The surface this binder covers on its target, an HNH endonuclease or one domain of it, is mostly helical, with hydrophobic side chains lying among charged and polar ones. The binder has 63 residues and starts out with its first helix laid across that surface. All structures and outcomes here are computed, and none has been tested by experiment.

Target: MQTFLPYRSFVYSARVLDRQRLGKQRVETMQIMTALVEGTGWIHHPVTKMWRGYENSLMSYQYAICGEWVRRGYVDNVCLDKTLALFQSLPRNRRQPQDPHWLGKKKVHSSHRRNLLRKDPEWYGQFNWPEAPSTEPDYFYPQPLEI

Starting binder: MLTELEQNMLYYLTAKAIQDYKNGKFSMEKAYKAKKKNYSVVIGSSEFDELYKIEEKLLKEVL

Here is the predicted structure of the unmutated complex.
Amino acid sequence: MQTFLPYRSFVYSARVLDRQRLGKQRVETMQIMTALVEGTGWIHHPVTKMWRGYENSLMSYQYAICGEWVRRGYVDNVCLDKTLALFQSLPRNRRQPQDPHWLGKKKVHSSHRRNLLRKDPEWYGQFNWPEAPSTEPDYFYPQPLEI
Amino acid sequence: MLTELEQNMLYYLTAKAIQDYKNGKFSMEKAYKAKKKNYSVVIGSSEFDELYKIEEKLLKEVL
């Protein structure tokens, strides 16, 4: 389970995902928000921990993911609406804009590109990324800040 | 200025509006019938051309 970000930009990241990964990303992003808000499901997963405290940014990511899904002609009946309802149920102080501390760091985005190149080298090879595909699953999860 | 959340919300809403137009949810017949119910939201083909242009700008200029 990962929030794929081959780029710092959420929209550009969404636009390069293959159909299968883009479609599944809507569900997984909803599941991460569920864990952050309701404290159920994937609460201990490293991907959930890296978005804790960044729920506004995660909501923005889901808009980009679901926006690209719809732009490609597919339907999203549930994932965006459920994610938004969860986010809006948070107190105002947890809904404030704040970029994840790891967002924009080359190591983070490069690791995601390497994993995508491993998963589907034909599809991701077209983007002229400089990285070699990873040889095994390399799910780099930035550590939470001690804040 | 728009926050990143607001920008990406608009990205989604623009994509949704274009999709609804292509699927016939914004037809002149449906818009005309909606007006008879005291709610009048009419979006024609020229408005959707502008939405495509806004979508491109959102991708390149704002994001």

Each trial makes one or more swaps in the binder and is compared with the best design so far.

## Trial 1: N38H

N38, in the binder's second helix, has no steady contact with the target. What does a histidine do here?

Predicted affinity increases, and N38H is carried forward. H38 hydrogen-bonds to target Y63 and rests against Y63 and L84. Nearby, binder K37 gains a salt bridge with target D81, and binder V41 meets target L84 and Q88. The polar ring seems to bring the second helix into the interface.

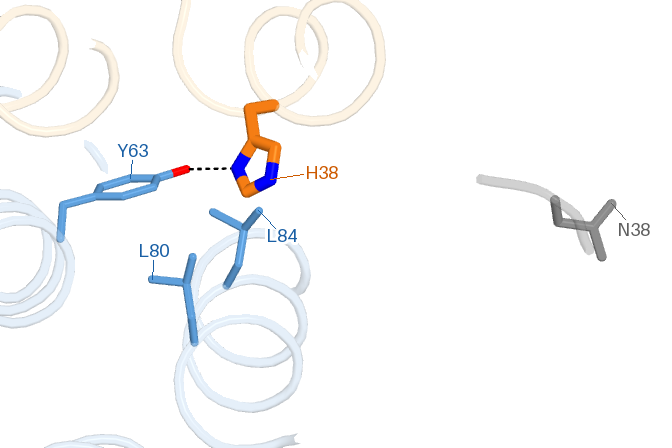
N38H near target Y63, L80 and L84, with the old binder laid onto the new pose, the old side chain gray, the new one orange and target residues blue. These views use one predicted model apiece and draw its polar contacts as dashes; the text counts only contacts that most of the models share.

## Trial 2: E4A

Binder E4, in the first helix, forms a salt bridge with target R8, touches F10 and lies near the like-charged D99. How does alanine compare?

Predicted affinity holds steady, so E4 stays. A4 retains only a backbone hydrogen bond to target S60. Losing the attraction to R8 may be offset by losing the repulsion from D99.

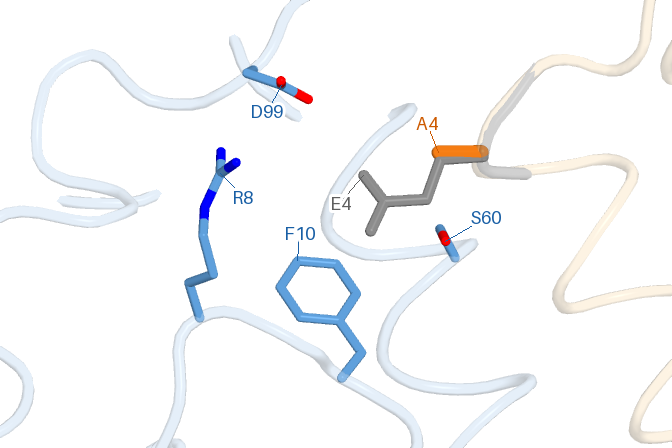
E4A with target R8, F10, S60 and D99.

## Trial 3: L5I

L5, in the binder's first helix, nestles among target N56, M59, S60, Y63 and F87. Does its isomer behave any differently?

The variant is a better predicted binder, and I5 is kept. It touches the same residues, so the contacts do not explain the gain.

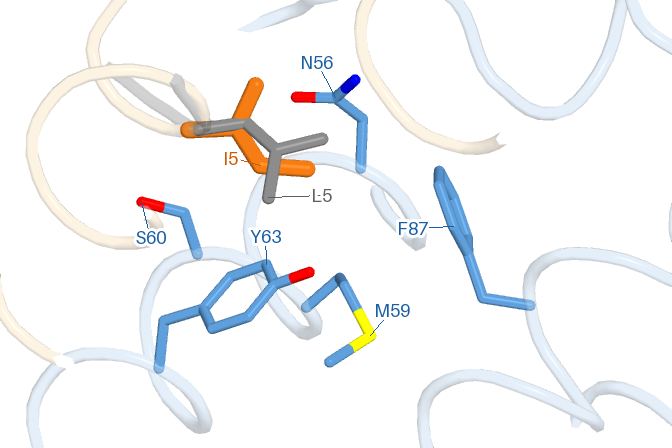
L5I among target N56, M59, S60, Y63 and F87.

## Trial 4: E4Q, Y12F, A15V

Further along the first helix from E4, binder Y12 lies against target Y63, C66, G67 and L80, and binder A15 against target V70 and R71. What follows from removing a charge and a hydroxyl while enlarging the alanine?

Predicted affinity is about the same, and none is kept. Q4 loses the salt bridge, F12 keeps the tyrosine's partners, and V15 adds target G67. Binder Y11 meanwhile loses some of its hold, so gains and losses may cancel.

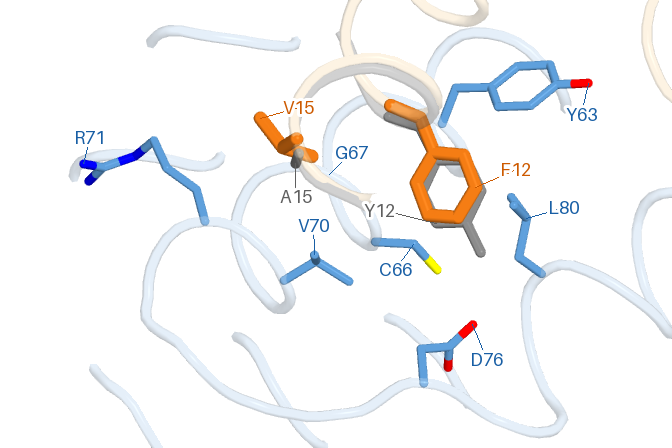
Y12F and A15V near target Y63, G67, V70, R71 and L80.

## Trial 5: Y32K

Y32, in the binder's second helix, makes no lasting contact with the target. Does a lysine here matter?

Predicted affinity decreases sharply, and Y32 stays. K32 makes no steady contact either, but binder K37 loses target D81 and binder H38 loses target Y63. The tyrosine may help hold the second helix in position.

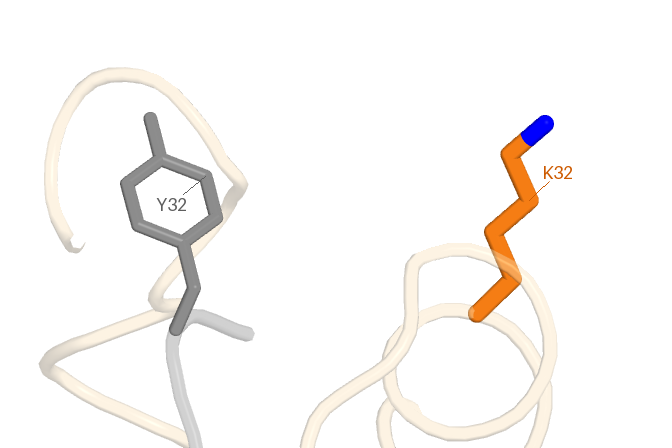
Y32K, with the old binder laid onto the new pose and no target residue close enough to draw.

## Trial 6: E4D

Binder E4 still pairs with target R8 and touches F10. What happens when the acid is shortened?

Predicted binding is essentially unchanged, and the swap is set aside. D4 reaches neither partner and remains near target D99, suggesting that the salt bridge contributes little.

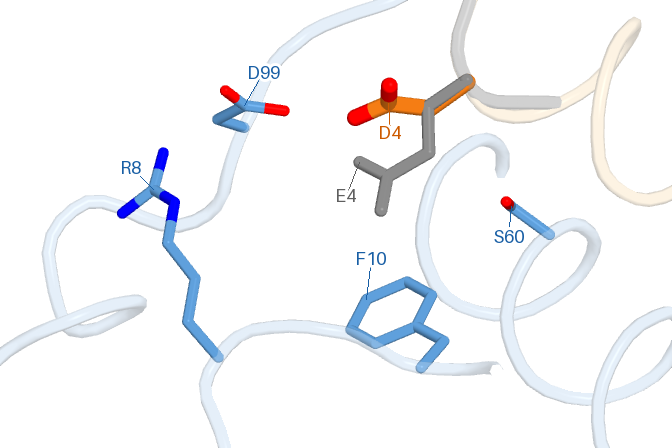
E4D with target R8, F10, S60 and D99.

## Trial 7: Y21K, K35L, S46T

Binder Y21 is in the first helix, K35 in the second and S46 in a loop, and none steadily touches the target. What do these swaps do together?

They give a much better predicted binder, and all three are carried forward. The new side chains also lack steady contacts, but binder I43 gains target R92 and R95, binder K16 gains target V70, and binder I5 loses target F87. The effect is probably indirect, through the binder's fold or seating, and this trial cannot divide the credit.

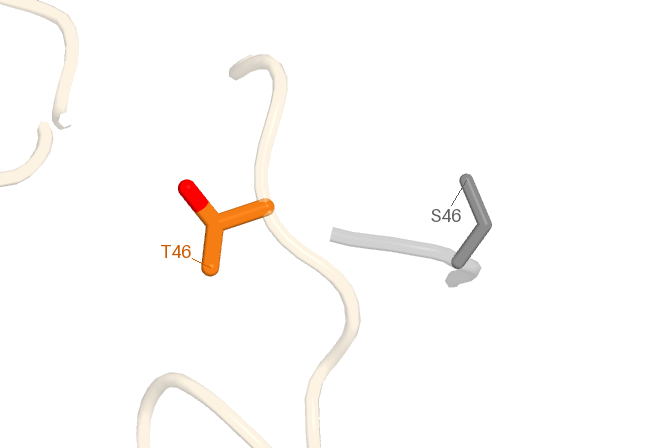
S46T, with the old binder laid onto the new pose and no target residue close enough to draw.

## Trial 8: Q19R

Q19, late in the binder's first helix, touches target V70 and hydrogen-bonds to the backbone of Y74. How does arginine fare?

Predicted affinity stays level, and Q19 remains. R19 keeps the V70 contact without the hydrogen bond, which therefore appears dispensable.

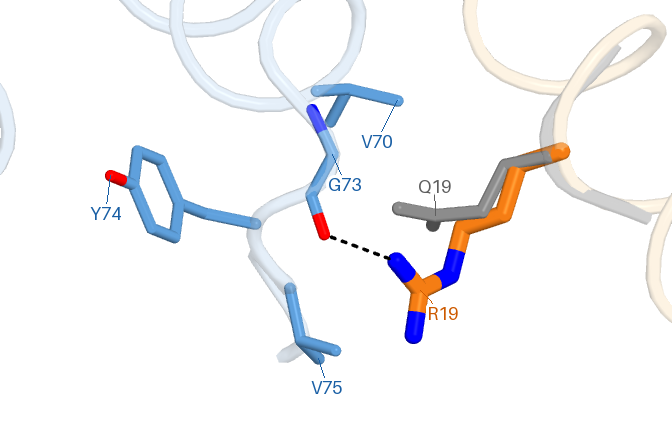
Q19R beside target V70, G73, Y74 and V75.

## Trial 9: I5M

Binder I5 now sits against target M59, S60 and Y63. What does a longer, more flexible side chain bring?

The variant is a comparable predicted binder, so I5 stays. M5 also reaches target N56 and F87, but touching more residues need not mean fitting them better.

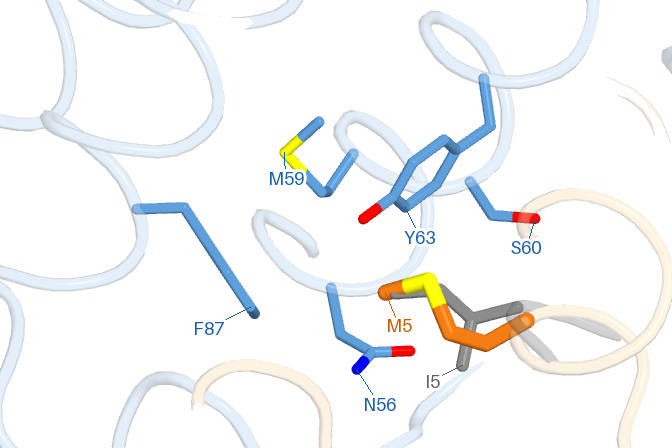
I5M among target N56, M59, S60, Y63 and F87.

## Trial 10: I43Y

I43, in the loop after the binder's second helix, leans on target R92, R95 and Q96. What does an aromatic ring do there?

Predicted affinity decreases, and I43 is retained. Y43 only grazes target R92, while binder V41 loses target F87 and binder V42 loses target Y63. Isoleucine may fit the hydrocarbon stems of these polar residues in a way the ring cannot.

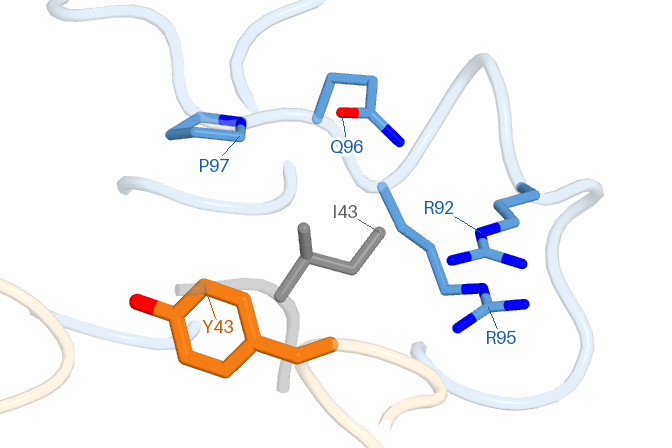
I43Y near target R92, R95, Q96 and P97.

## Trial 11: K21Y

Binder K21 has no steady target partner. What happens if it returns to tyrosine while L35 and T46 remain?

The result is a far poorer predicted binder, so K21 stays. Y21 makes no steady contact, yet binder K37 and H38 lose target D81 and Y63, respectively. This isolates position 21 as important, perhaps through how the binder's helices sit together.

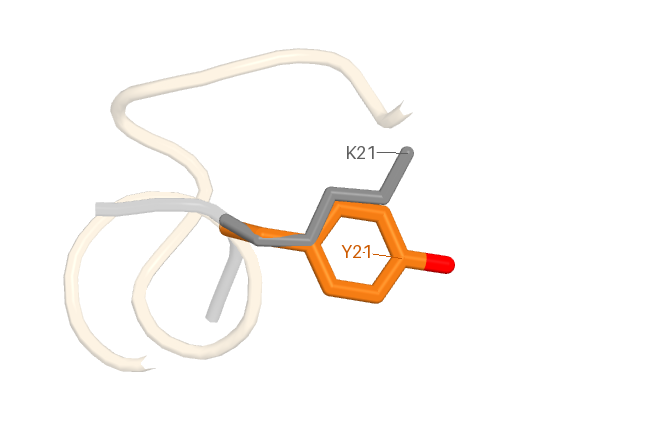
K21Y, with no target residue close enough to draw.

## Trial 12: H38F

Binder H38 hydrogen-bonds to target Y63 and touches both Y63 and L84. How does a nonpolar ring compare?

Predicted affinity decreases steeply, and H38 remains. F38 still touches Y63 but loses the hydrogen bond and L84, and binder V41 and V42 lose contacts too. Since asparagine also does less well, the site seems to favor a compact ring and a polar group together.

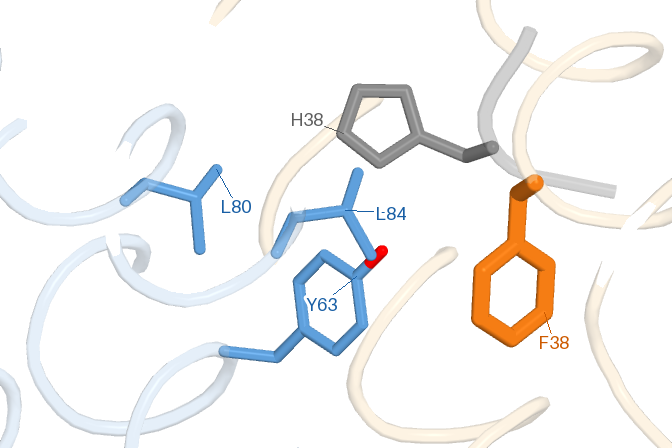
H38F near target Y63, L80 and L84.

## Trial 13: N8T, Y12N, V41M

In the first helix, binder N8 hydrogen-bonds to target S60, and binder Y12 covers the patch around target G67. In the second, binder V41 touches target L84, F87 and Q88 and makes a backbone hydrogen bond to R95. What is the combined effect?

Predicted affinity hardly moves, and the swaps are dropped. T8 keeps the S60 bonds and adds target F10, Y63 and A64. N12 covers less but bonds to the backbone of target Y63, while M41 keeps only target L84 and Q88. Gains at position 8 may balance losses elsewhere.

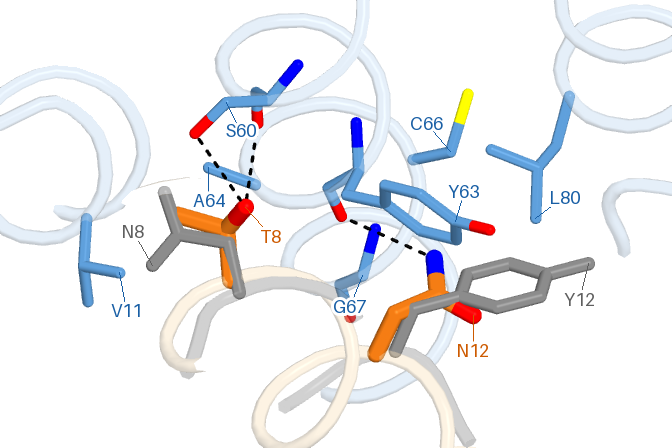
N8T and Y12N near target S60, Y63, A64 and G67.

## Trial 14: E4D

Binder E4 still meets target R8 and F10. Does aspartate act differently with K21, L35 and T46 present?

Again predicted affinity is little changed, and E4 stays. D4 gives up both contacts and makes a backbone hydrogen bond to target S60, further suggesting a tolerant position.

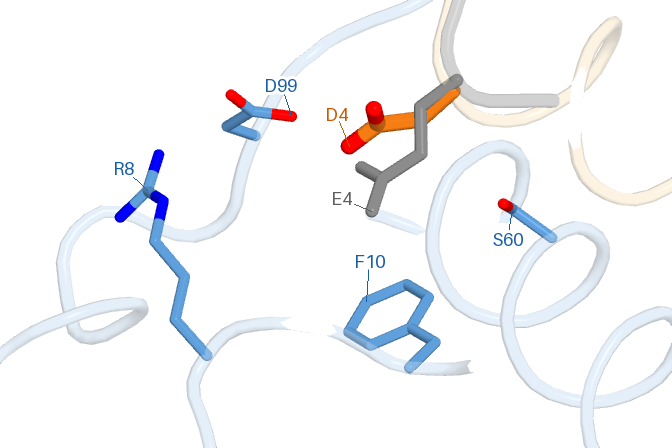
E4D beside target R8, F10, S60 and D99.

## Trial 15: Y11F, Y12D, V42I

Binder Y11, in the first helix, touches target V11, G67, E68 and R71 and hydrogen-bonds to R15, E68 and R71. Binder Y12 and the loop residue V42 both contact target Y63. How does the interface respond to these swaps?

Predicted affinity decreases greatly, and none is kept. The variant cannot be placed reliably on the target, so its contacts are unknown. A charged D12 on a largely nonpolar patch, where phenylalanine and asparagine were tolerated, is a plausible cause, but no swap is isolated.

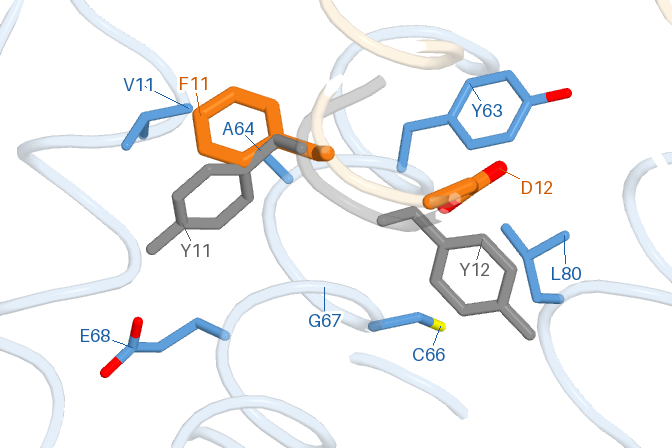
Y11F and Y12D near target V11, Y63, G67, E68 and L80, with the variant laid onto the earlier design's pose.

## Trial 16: I43T

Binder I43 rests on target R92, R95 and Q96. What does a smaller, polar side chain with similar branching do?

This is a poorer predicted binder, and I43 stays. T43 has no steady contact, and the salt bridge from binder K37 to target D81 disappears. Taken with tyrosine, this suggests a need for a medium-sized aliphatic group.

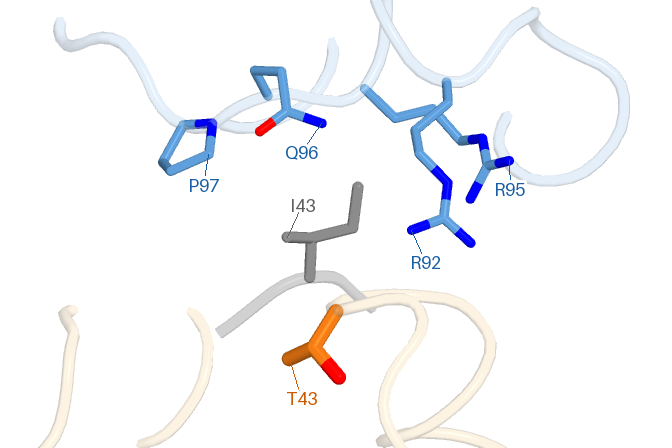
I43T near target R92, R95, Q96 and P97.

## Trial 17: E4Q, N8M, Y11F

Binder E4 pairs with target R8, binder N8 bonds to target S60, and binder Y11 bonds to target R15, E68 and R71. What comes of making all three less polar?

Predicted affinity is much as before, and the swaps are not adopted. Those polar links vanish, but Q4 touches target F10, M8 meets target V11, S60, Y63 and A64, and F11 keeps the ring's packing and adds A64. Nonpolar contact may compensate, and Y11F alone looks less likely to explain trial 15.

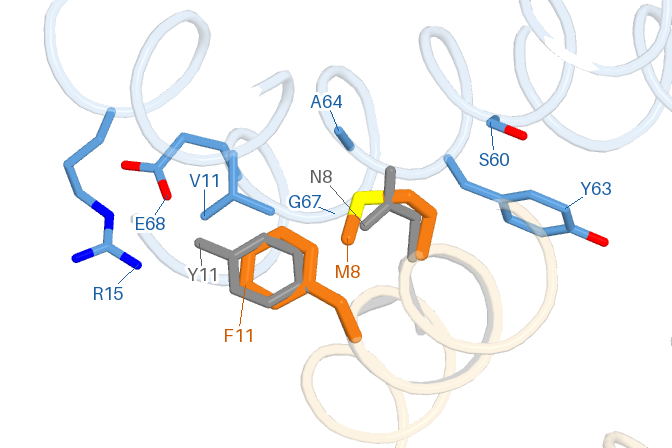
Y11F and N8M near target V11, R15, S60, A64 and E68.

## What the target asks of a binder

The best design overall comes from trial 7 and carries L5I, Y21K, K35L, N38H and S46T. It is a far better predicted binder than the start, with a confidently modelled interface.

Final binder: MLTEIEQNMLYYLTAKAIQDKKNGKFSMEKAYKALKKHYSVVIGSTEFDELYKIEEKLLKEVL

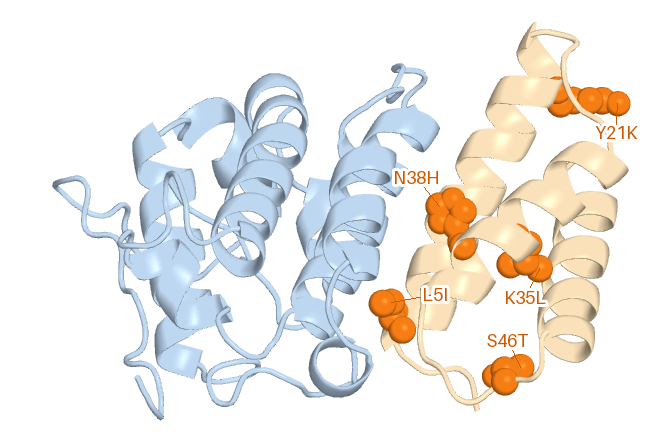
The final complex, with the target pale blue, the binder pale orange and side chains that differ from the start as orange spheres.

The predictions favor a binder that gathers around target Y63. In the first helix, they favor isoleucine or methionine at position 5, a ring at 11 against target G67 and E68, and an uncharged residue at 12. Binder positions 4 and 19 tolerate the changes tried, and position 8 accepts threonine or methionine alongside other swaps.

Beyond that helix, they favor histidine at binder position 38 against target Y63 and L84, supported by binder K37 and V41, and isoleucine at 43 against target R92, R95 and Q96. Binder K21 and Y32 matter despite having no steady target contact. The predictions argue against tyrosine at 21, lysine at 32, phenylalanine at 38, tyrosine or threonine at 43 and, less certainly, aspartate at 12.